Mutating an antibody Fv against a Microbacterium response regulator transcription factor

Target (residues written without a prefix): MPRRHSANPGALRVRPTLSPLPELTSREQEVLEALGEGKSTSEIAAALHLSVGTVKGYLSSIMAKWNARDRVQVIVLAVRSGALVLT

Starting Fv (heavy chain H: and light chain L:, each numbered sequentially): VH: EVQLVESGGGLVQPGGSLRLSCVASGLTGSISLMSWVRQAPGKGLEWVSAIHTNTKKTYYSDSVKGRFTISRDSSMNTLYLQMDSLRVEDTAVYFCARAEIYVEDPSGPPKFWIDYWGQGTLVTVSS VL: QSVVTQPPSVSAAPGQKVTISCSGGSFNIGSNAVSWYQQLPGTAPKLLIYDNSNRASGIPDRFSGSKSGTSATLDITGLQTGDEADYYCGTWLGSSFSTVFGGGTKLTVL

Backbone model:
């Protein structure tokens, strides 16, 4: 959304900061869903038959893709975008 | 640039089945809803179904629930609509549509709108 | 019948202004953003307005949208004969991903 490509350059409307989120890989999505179930990194590793280091790698990838500072923000963005449904 | 191309429309008898396809190109790989929207002759737009590109969760209007099935292939380039137990009132042009899901603020609601439409494919259900 | 309503038709002379209304409730327009679509005769719809009032790329500023409460409007000024089309508002229900369209409005430029 360009700030000054509007037809009214003096408009009071501030540019909206709307961001789509990159899609996650199937493995990233599995890790995200396990995180949404409240599993620890160790529990996710056990459930998905991965090392803890690999799970941390997927979490870091999700955070980088979504520009999220921590796993709490990952959960919030996931719920909002529909990438995660909490039941 | 995004292009959506539908195919698979045609003439079918009531109670019959038909499978629509939509081939997408130019998608950016953002979390989206891929949707079918139909328009009966001389009538307005009616949302039919959507699929979430990440979770693959599906959503259906009440008018088609239990009869239609939306799906995407594993390559995520093709959207399908399997239409079973077709009725005369299912006669319409069926459009493929894409809506990216936007987040303005992590604490605010999601937003979406259809930013790309296909050309449509005509389904006629008649004896 | 649509849970989001629009007048079936509107008309005005070239150069004039027309307003198309889109009326809903607290669980659709009242909670969620409104988009507007133009469908020229024999064509697919295209996005005009998103997020209540933002114009899509390439849409001239004589098209504008607004939302107040459970209603939204599309204003078209400087009407041209090429603006004859069907216009649809769109939104969604609650926190679902189910799209809702208004019934559509046929614009005639007399």
């Amino acid at each position: 959304m360009p700030r000054r490509h509007s037809a009214n350059p003096g408009a009071l409307r501030v540019r909206p900061t709307l961001s789509p989120l990159p899609e996650l890989t199937s493995r990233e999505q599995e890790v995200l869903e396990a995180l949404g179930e409240g599993k620890s990194t160790s529990e996710i590793a056990a459930a998905l038959h991965l090392s803890v280091g690999t799970v941390k790698g997927y979490l870091s990838s999700i955070m980088a893709k979504w520009n999220a500072r921590d796993r709490v923000q990952v959960i919030v963005l996931a719920v909002r975008s529909g990438a995660l449904v909490l039941t | 640039e995004v292009q959506l191309v539908e195919s698979g429309g045609g003439l079918v008898q009531p109670g019959g089945s038909l499978r629509l396809s939509c081939v997408a190109s130019g998608l950016t790989g953002s979390i989206s809803l891929m949707s079918w929207v139909r328009q009966a002759p001389g009538k307005g737009l009616e949302w039919v179904s959507a699929i979430h590109t990440n979770t693959k969760k599906t959503y259906y209007s009440d008018s088609v629930k239990g009869r239609f099935t939306i799906s995407r292939d594993s390559s995520m380039n093709t959207l399908y609509l399997q239409m079973d137990s077709l009725r005369v009132e299912d006669t319409a042009v069926y459009f493929c549509a894409r809506a990216e899901i936007y987040v303005e603020d992590p604490s605010g609601p999601p937003k979406f709108w259809i930013d790309y439409w296909g050309q449509g494919t005509l389904v006629t259900v008649s004896s | 019948q649509s849970v989001v309503t629009q007048p079936p038709s509107v008309s005005a002379a070239p150069g004039q202004k027309v307003t198309i209304s889109c009326s809903g409730g607290s669980f659709n327009i009242g909670s969620n953003a409104v988009s507007w679509y133009q469908q020229l005769p024999g064509t697919a719809p295209k996005l005009l307005i998103y997020d209540n009032s933002n114009r899509a790329s390439g849409i001239p500023d004589r098209f504008s949208g607004s939302k107040s409460g459970t209603s939204a409007t599309l204003d078209i000024t400087g009407l041209q004969t090429g603006d004859e089309a069907d216009y649809y508002c769109g939104t969604w229900l609650g926190s679902s991903f189910s799209t809702v369209f208004g019934g559509g409005t046929k614009l005639t430029v007399l």

All structures and binding effects here are computed, not observed.

Problem: Is H:Glu100Phe/H:Ile101Thr/H:Tyr102Thr worth pursuing for binding?

Solution: No, it is predicted to bind worse than the reference, the best design so far. In CDR-H3, H:Glu100 grazes Pro20, H:Ile101 touches Ser81, and H:Tyr102 lies against Leu18, Ser19 and Pro20. The candidate has no reliable pose, perhaps because the threonines offer less nonpolar surface.

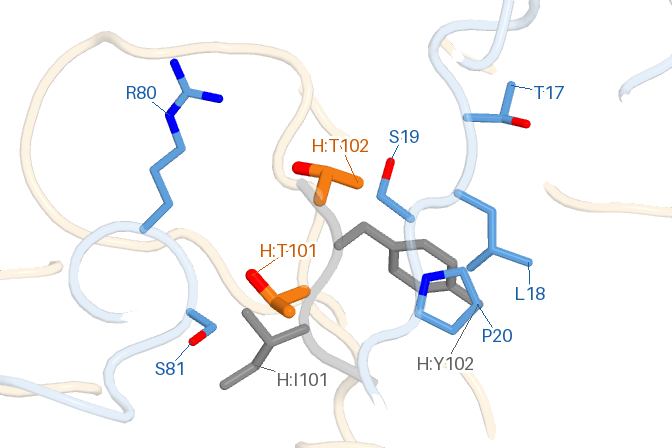
H:Ile101Thr/H:Tyr102Thr near Leu18, Pro20 and Ser81, with old side chains gray, new ones orange and target residues blue. Dashes in these pictures mark polar contacts in a single prediction; the description keeps to bonds found in a majority of the models.

Problem: Is H:Ile101Asn/L:Tyr50Val a stronger or weaker binder than the reference?

Solution: Weaker, by prediction, and its placement is uncertain. Polar asparagine may pack poorly against Ser81, though framework residue L:Tyr50, which has no consistent target contact, could matter indirectly.

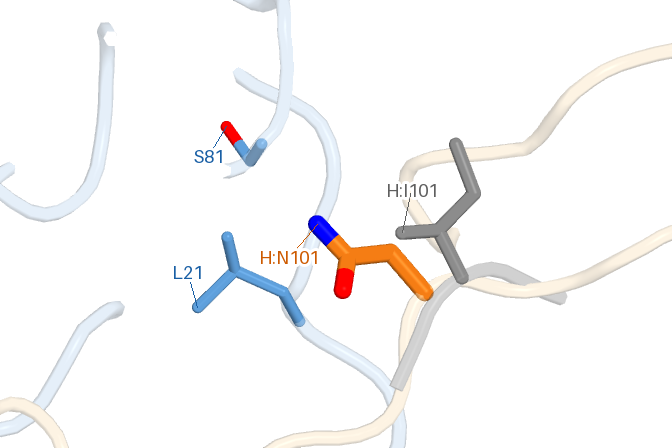
H:Ile101Asn beside Leu21 and Ser81.

Problem: Is binding worse or better with H:Gly108Tyr/H:Lys111Ile?

Solution: Worse, in the model, with no dependable pose. In CDR-H3, the H:Gly108 backbone hydrogen-bonds to Arg80 and H:Lys111 touches Leu18. Glycine may allow a bend that tyrosine resists.

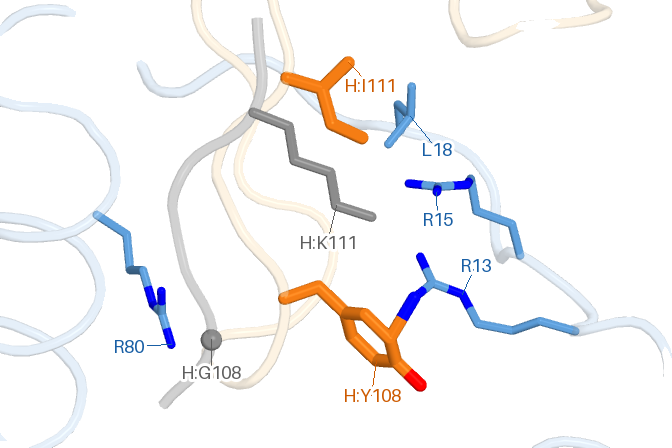
H:Gly108Tyr/H:Lys111Ile near Leu18 and Arg80.

Problem: Is H:Ser30Trp/H:Gly108Glu an upgrade?

Solution: No, a predicted downgrade that cannot be docked with confidence. H:Ser30 in CDR-H1 only skims Pro20 through Glu23, and tryptophan may not fit there. Glutamate could in principle pair with Arg80, but again the glycine is lost.

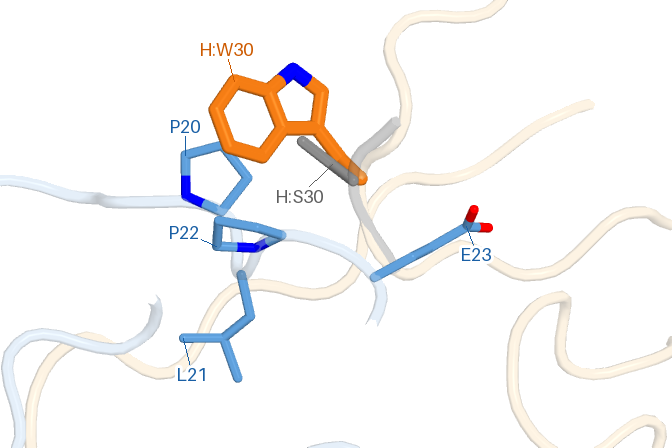
H:Ser30Trp alongside Pro20 through Glu23.

Problem: How does H:Ile31Glu/H:His52Asp/L:Phe97Trp affect recognition of the target?

Solution: Predicted recognition suffers badly, and no clear pose emerges. H:Ile31 in CDR-H1 shares a backbone hydrogen bond with Leu21 and packs against Leu21, Glu23 and Trp66. H:His52 in CDR-H2 bonds to the Ser81 and Gly82 backbones, while L:Phe97 in CDR-L3 covers Gly82. The new acids probably suit neither nonpolar packing nor nearby Glu23.

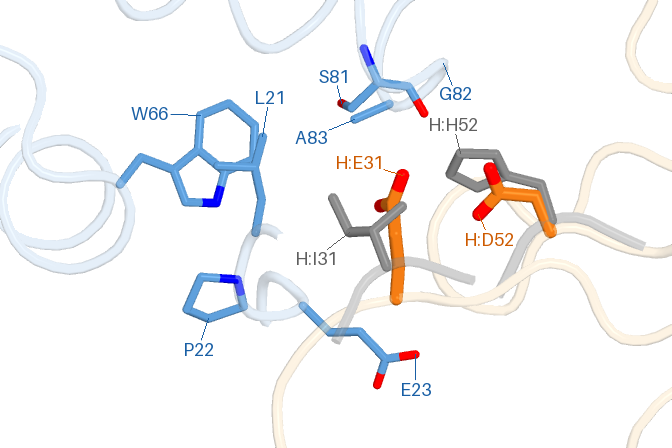
H:Ile31Glu/H:His52Asp, overlaid on the reference pose, near Leu21, Glu23 and Gly82.

Problem: Identify the impact of H:Pro110Ile/L:Asn32Tyr on binding strength.

Solution: Predicted strength increases, and this becomes the reference. In CDR-H3, H:Pro110 touches Arg80, whereas the branched isoleucine also reaches Ser81. H:Ile101 gains a backbone hydrogen bond with Leu21, H:Ile31 adds Pro22 and H:His52 adds Ala83, although H:Val103 leaves Arg80. Neither residue at L:32, in CDR-L1, steadily contacts the target, so isoleucine is the likelier contributor, but it is not tested alone.

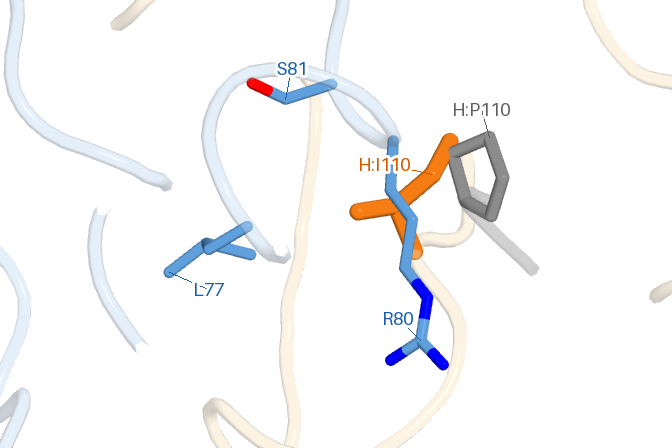
H:Pro110Ile beside Leu77, Arg80 and Ser81.

Problem: Is H:Gly29Phe/H:Ile110Met worth pursuing for binding?

Solution: No, it is expected to bind worse. Phenylalanine keeps the CDR-H1 backbone bond to Glu23, and methionine still touches Arg80 and Ser81. H:Glu104 gains Pro16, but the H:Ile101 bond to Leu21 disappears, along with packing on Pro22 and Asn67. The cost may therefore be indirect.

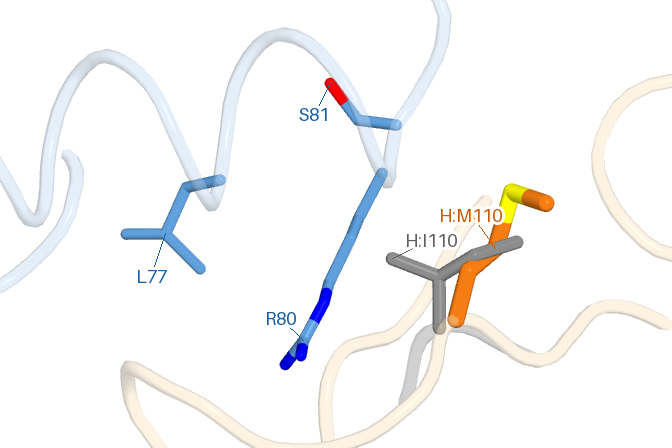
H:Ile110Met beside Leu77, Arg80 and Ser81.

Problem: Is H:Pro106Gln/L:Phe97Thr a stronger or weaker binder than the reference?

Solution: Much weaker, by prediction, with an unresolved pose. H:Pro106 in CDR-H3 rests on Asn67 and Gln73, and L:Phe97 on Ser81 and Gly82. Losing proline's rigidity or the aromatic cover could each be responsible.

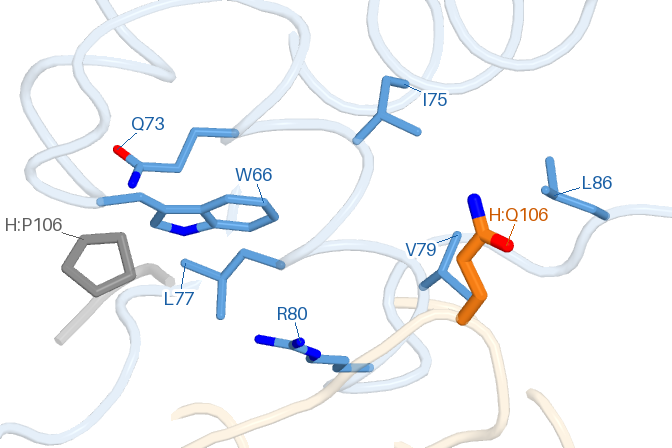
H:Pro106Gln, overlaid on the reference pose, near Gln73, Leu77 and Arg80.

Problem: Is binding worse or better with H:Tyr102Lys/H:Ile110Asp?

Solution: Far worse, in the model, and no trustworthy complex forms. Charges replace the ring lying along Leu18 through Pro20 and the hydrocarbon against Arg80 and Ser81. Burying them may cost more than pairing aspartate with Arg80 could return.

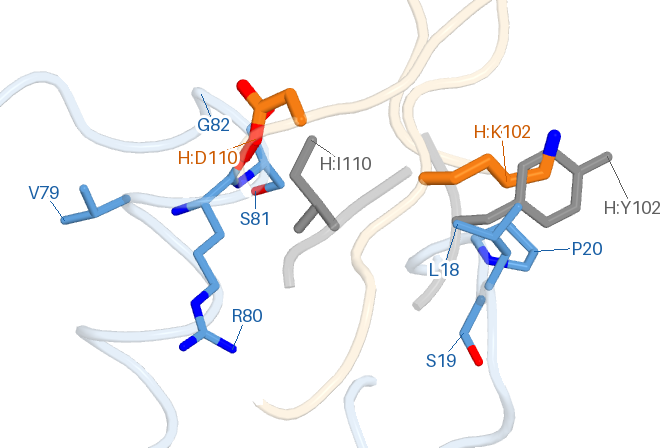
H:Tyr102Lys/H:Ile110Asp near Leu18, Pro20, Arg80 and Ser81.

Problem: Is H:His52Arg/H:Thr53Pro/H:Gly108Leu an upgrade?

Solution: No, a large predicted downgrade with no settled pose. Arginine may be too long for the histidine's place against Ser81 through Ala83. Proline cannot donate the hydrogen bond that H:Thr53, also in CDR-H2, makes to Glu23, and leucine displaces the glycine bonded to Arg80.

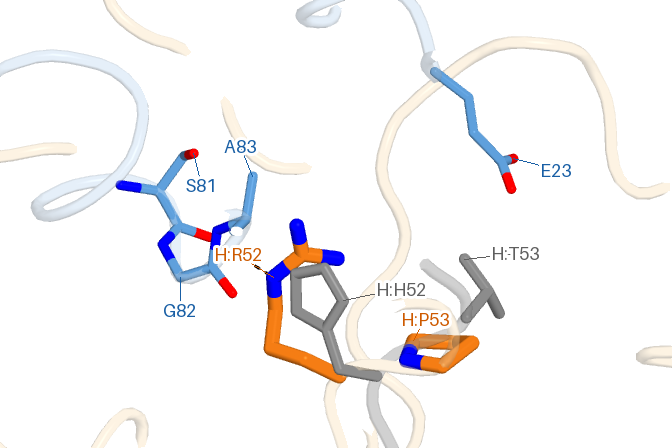
H:His52Arg/H:Thr53Pro near Glu23 and Ser81 through Ala83.

Problem: How does H:Glu104Trp/H:Ser107Lys affect recognition of the target?

Solution: Predicted recognition suffers greatly. In CDR-H3, tryptophan keeps the glutamate's Leu18 contact and adds Pro16. Lysine keeps the serine's backbone bond to Arg80 and touches Gln73, but brings positive charge close to Arg69. That repulsion, with lost packing on Pro22 and Asn67, plausibly outweighs the additions.

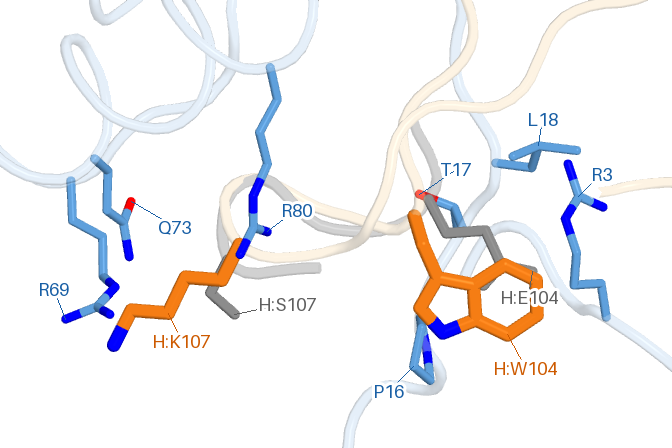
H:Glu104Trp/H:Ser107Lys near Pro16, Leu18, Arg69 and Arg80.

Problem: Identify the impact of H:Ser30Gly/H:Ile101Leu/H:Glu104Pro on binding strength.

Solution: Predicted strength falls sharply, leaving the pose in doubt. Glycine may loosen CDR-H1 near Pro20, leucine reshapes the residue bonded to Leu21, and proline constrains the backbone beside Leu18. As leucine is still nonpolar, shape may matter at H:101 along with polarity.

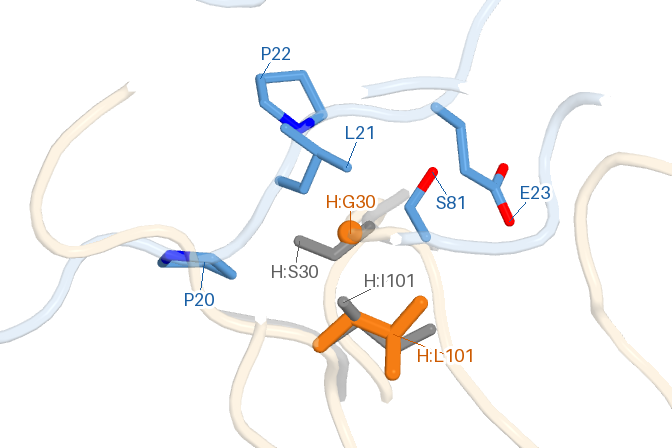
H:Ser30Gly/H:Ile101Leu near Pro20, Leu21 and Ser81.

Problem: Is H:Ser30Arg/H:Ile31Trp/H:His52Met worth pursuing for binding?

Solution: No, it is expected to bind far worse and has no convincing placement. Two bulky residues may crowd Leu21 through Glu23, while methionine cannot reproduce histidine's hydrogen bonding to the Ser81 and Gly82 backbones.

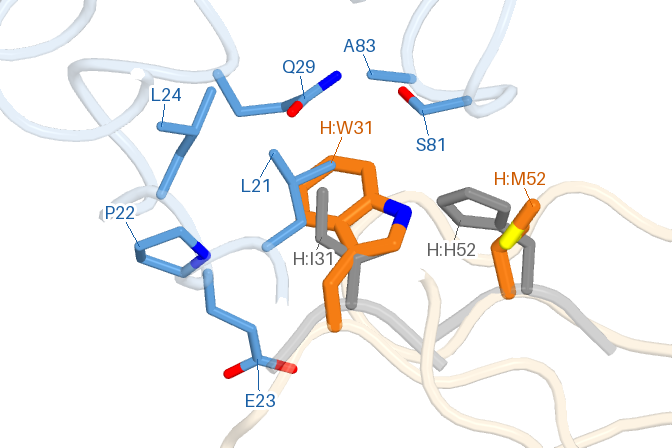
H:Ile31Trp/H:His52Met near Leu21, Glu23, Ser81 and Ala83.

Problem: Is H:Asn54Gln/H:Pro109Tyr/H:Phe112Trp a stronger or weaker binder than the reference?

Solution: Much stronger, by prediction, and it becomes the reference. In CDR-H2, the longer glutamine keeps asparagine's hydrogen bond to Gln29, adds one to the Leu24 backbone and packs against both residues. In CDR-H3, tyrosine lies against Arg80, which proline only grazes, and aromatic rings generally suit arginine. Neither residue at H:112 makes steady contact. H:Asp105 gains a backbone bond with Thr17 and H:Glu104 reaches Pro16, while contacts with Pro22 and Asn67, and between H:His52 and Ala83, lapse. The three mutations' contributions cannot be separated.

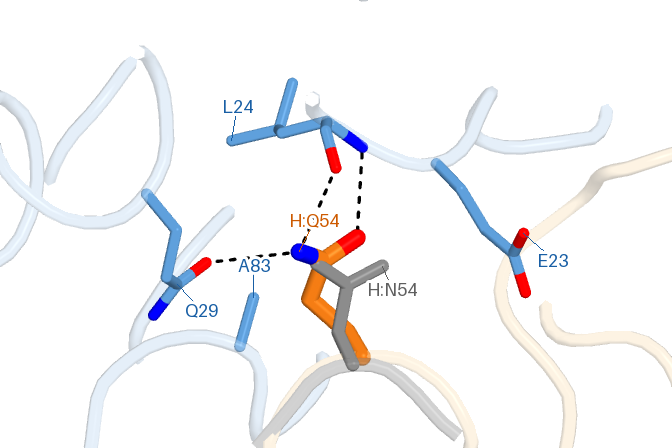
H:Asn54Gln beside Glu23, Leu24 and Gln29.

Problem: Is binding worse or better with H:Ile31Met/H:Trp113Leu?

Solution: Worse, in the model. Methionine retains the backbone bond and packing with Leu21 but trades Glu23 for Ala83. In CDR-H3, H:Trp113 touches Leu18, and the smaller leucine loses that contact, a plausible source of the decline.

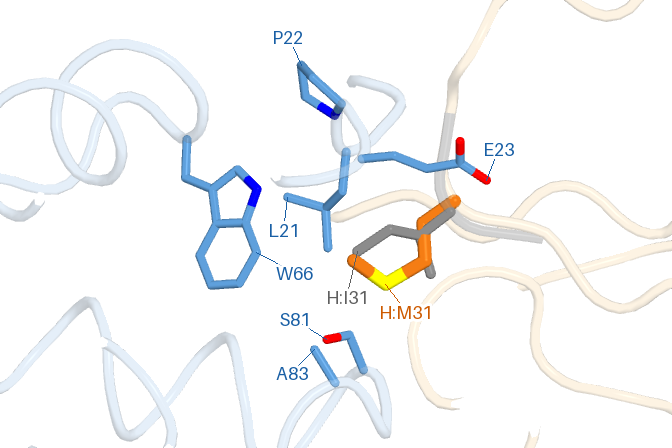
H:Ile31Met near Leu21, Glu23 and Ala83.

Problem: Is H:Ile31Asp/H:Ile110Leu an upgrade?

Solution: No, a large predicted downgrade in a different pose. Aspartate leaves Leu21 and Glu23 to hydrogen-bond with Ser60. Leucine leaves Arg80 and Ser81 for Ser60 and Met63, forming a backbone bond with Arg69. An acid beside Leu21 and Glu23 may destabilize the original arrangement.

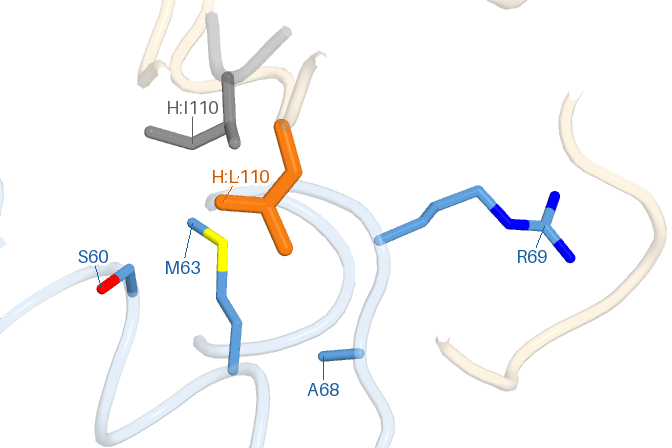
H:Ile110Leu near Ser60, Met63 and Arg69, with the reference overlaid on the new pose.

The best design carries H:Asn54Gln/H:Pro109Tyr/H:Pro110Ile/H:Phe112Trp/L:Asn32Tyr. It has a confidently modelled interface and is predicted to bind far better than the starting Fv.

Final sequence: VH: EVQLVESGGGLVQPGGSLRLSCVASGLTGSISLMSWVRQAPGKGLEWVSAIHTQTKKTYYSDSVKGRFTISRDSSMNTLYLQMDSLRVEDTAVYFCARAEIYVEDPSGYIKWWIDYWGQGTLVTVSS VL: QSVVTQPPSVSAAPGQKVTISCSGGSFNIGSYAVSWYQQLPGTAPKLLIYDNSNRASGIPDRFSGSKSGTSATLDITGLQTGDEADYYCGTWLGSSFSTVFGGGTKLTVL

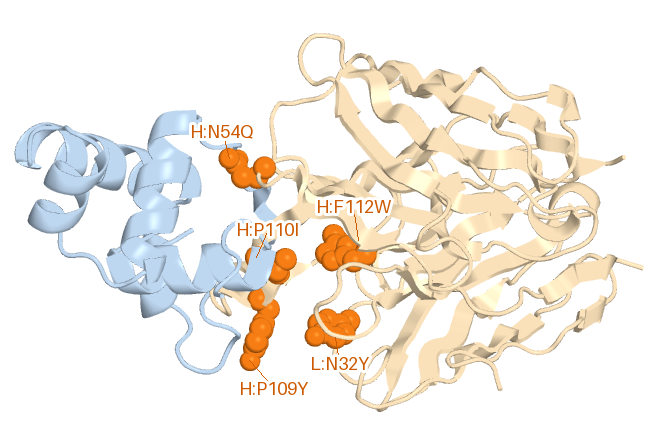
The final complex, with the target pale blue, the binder pale orange and mutated side chains as orange spheres.

The predictions favor a binder that follows the target's Thr17 to Glu23 stretch with backbone hydrogen bonds from H:Asp105, H:Val103, H:Ile101, H:Ile31 and H:Gly29. Around these they favor isoleucine at H:31 and H:101, and aromatic rings at H:102 and H:113 against Leu18. The Arg80 to Gly82 patch appears to suit glycine at H:108, tyrosine at H:109, isoleucine at H:110 and phenylalanine at L:97. CDR-H2 supplies polar partners: H:His52 for the Ser81 backbone, H:Thr53 for Glu23, and H:Gln54 for Leu24 and Gln29.

They disfavor charges at the packing positions H:31, H:102 and H:110, positive charge near Arg69, and replacing H:His52, H:Ile101 or H:Gly108. Every candidate combines mutations, so these preferences for individual positions remain inferences.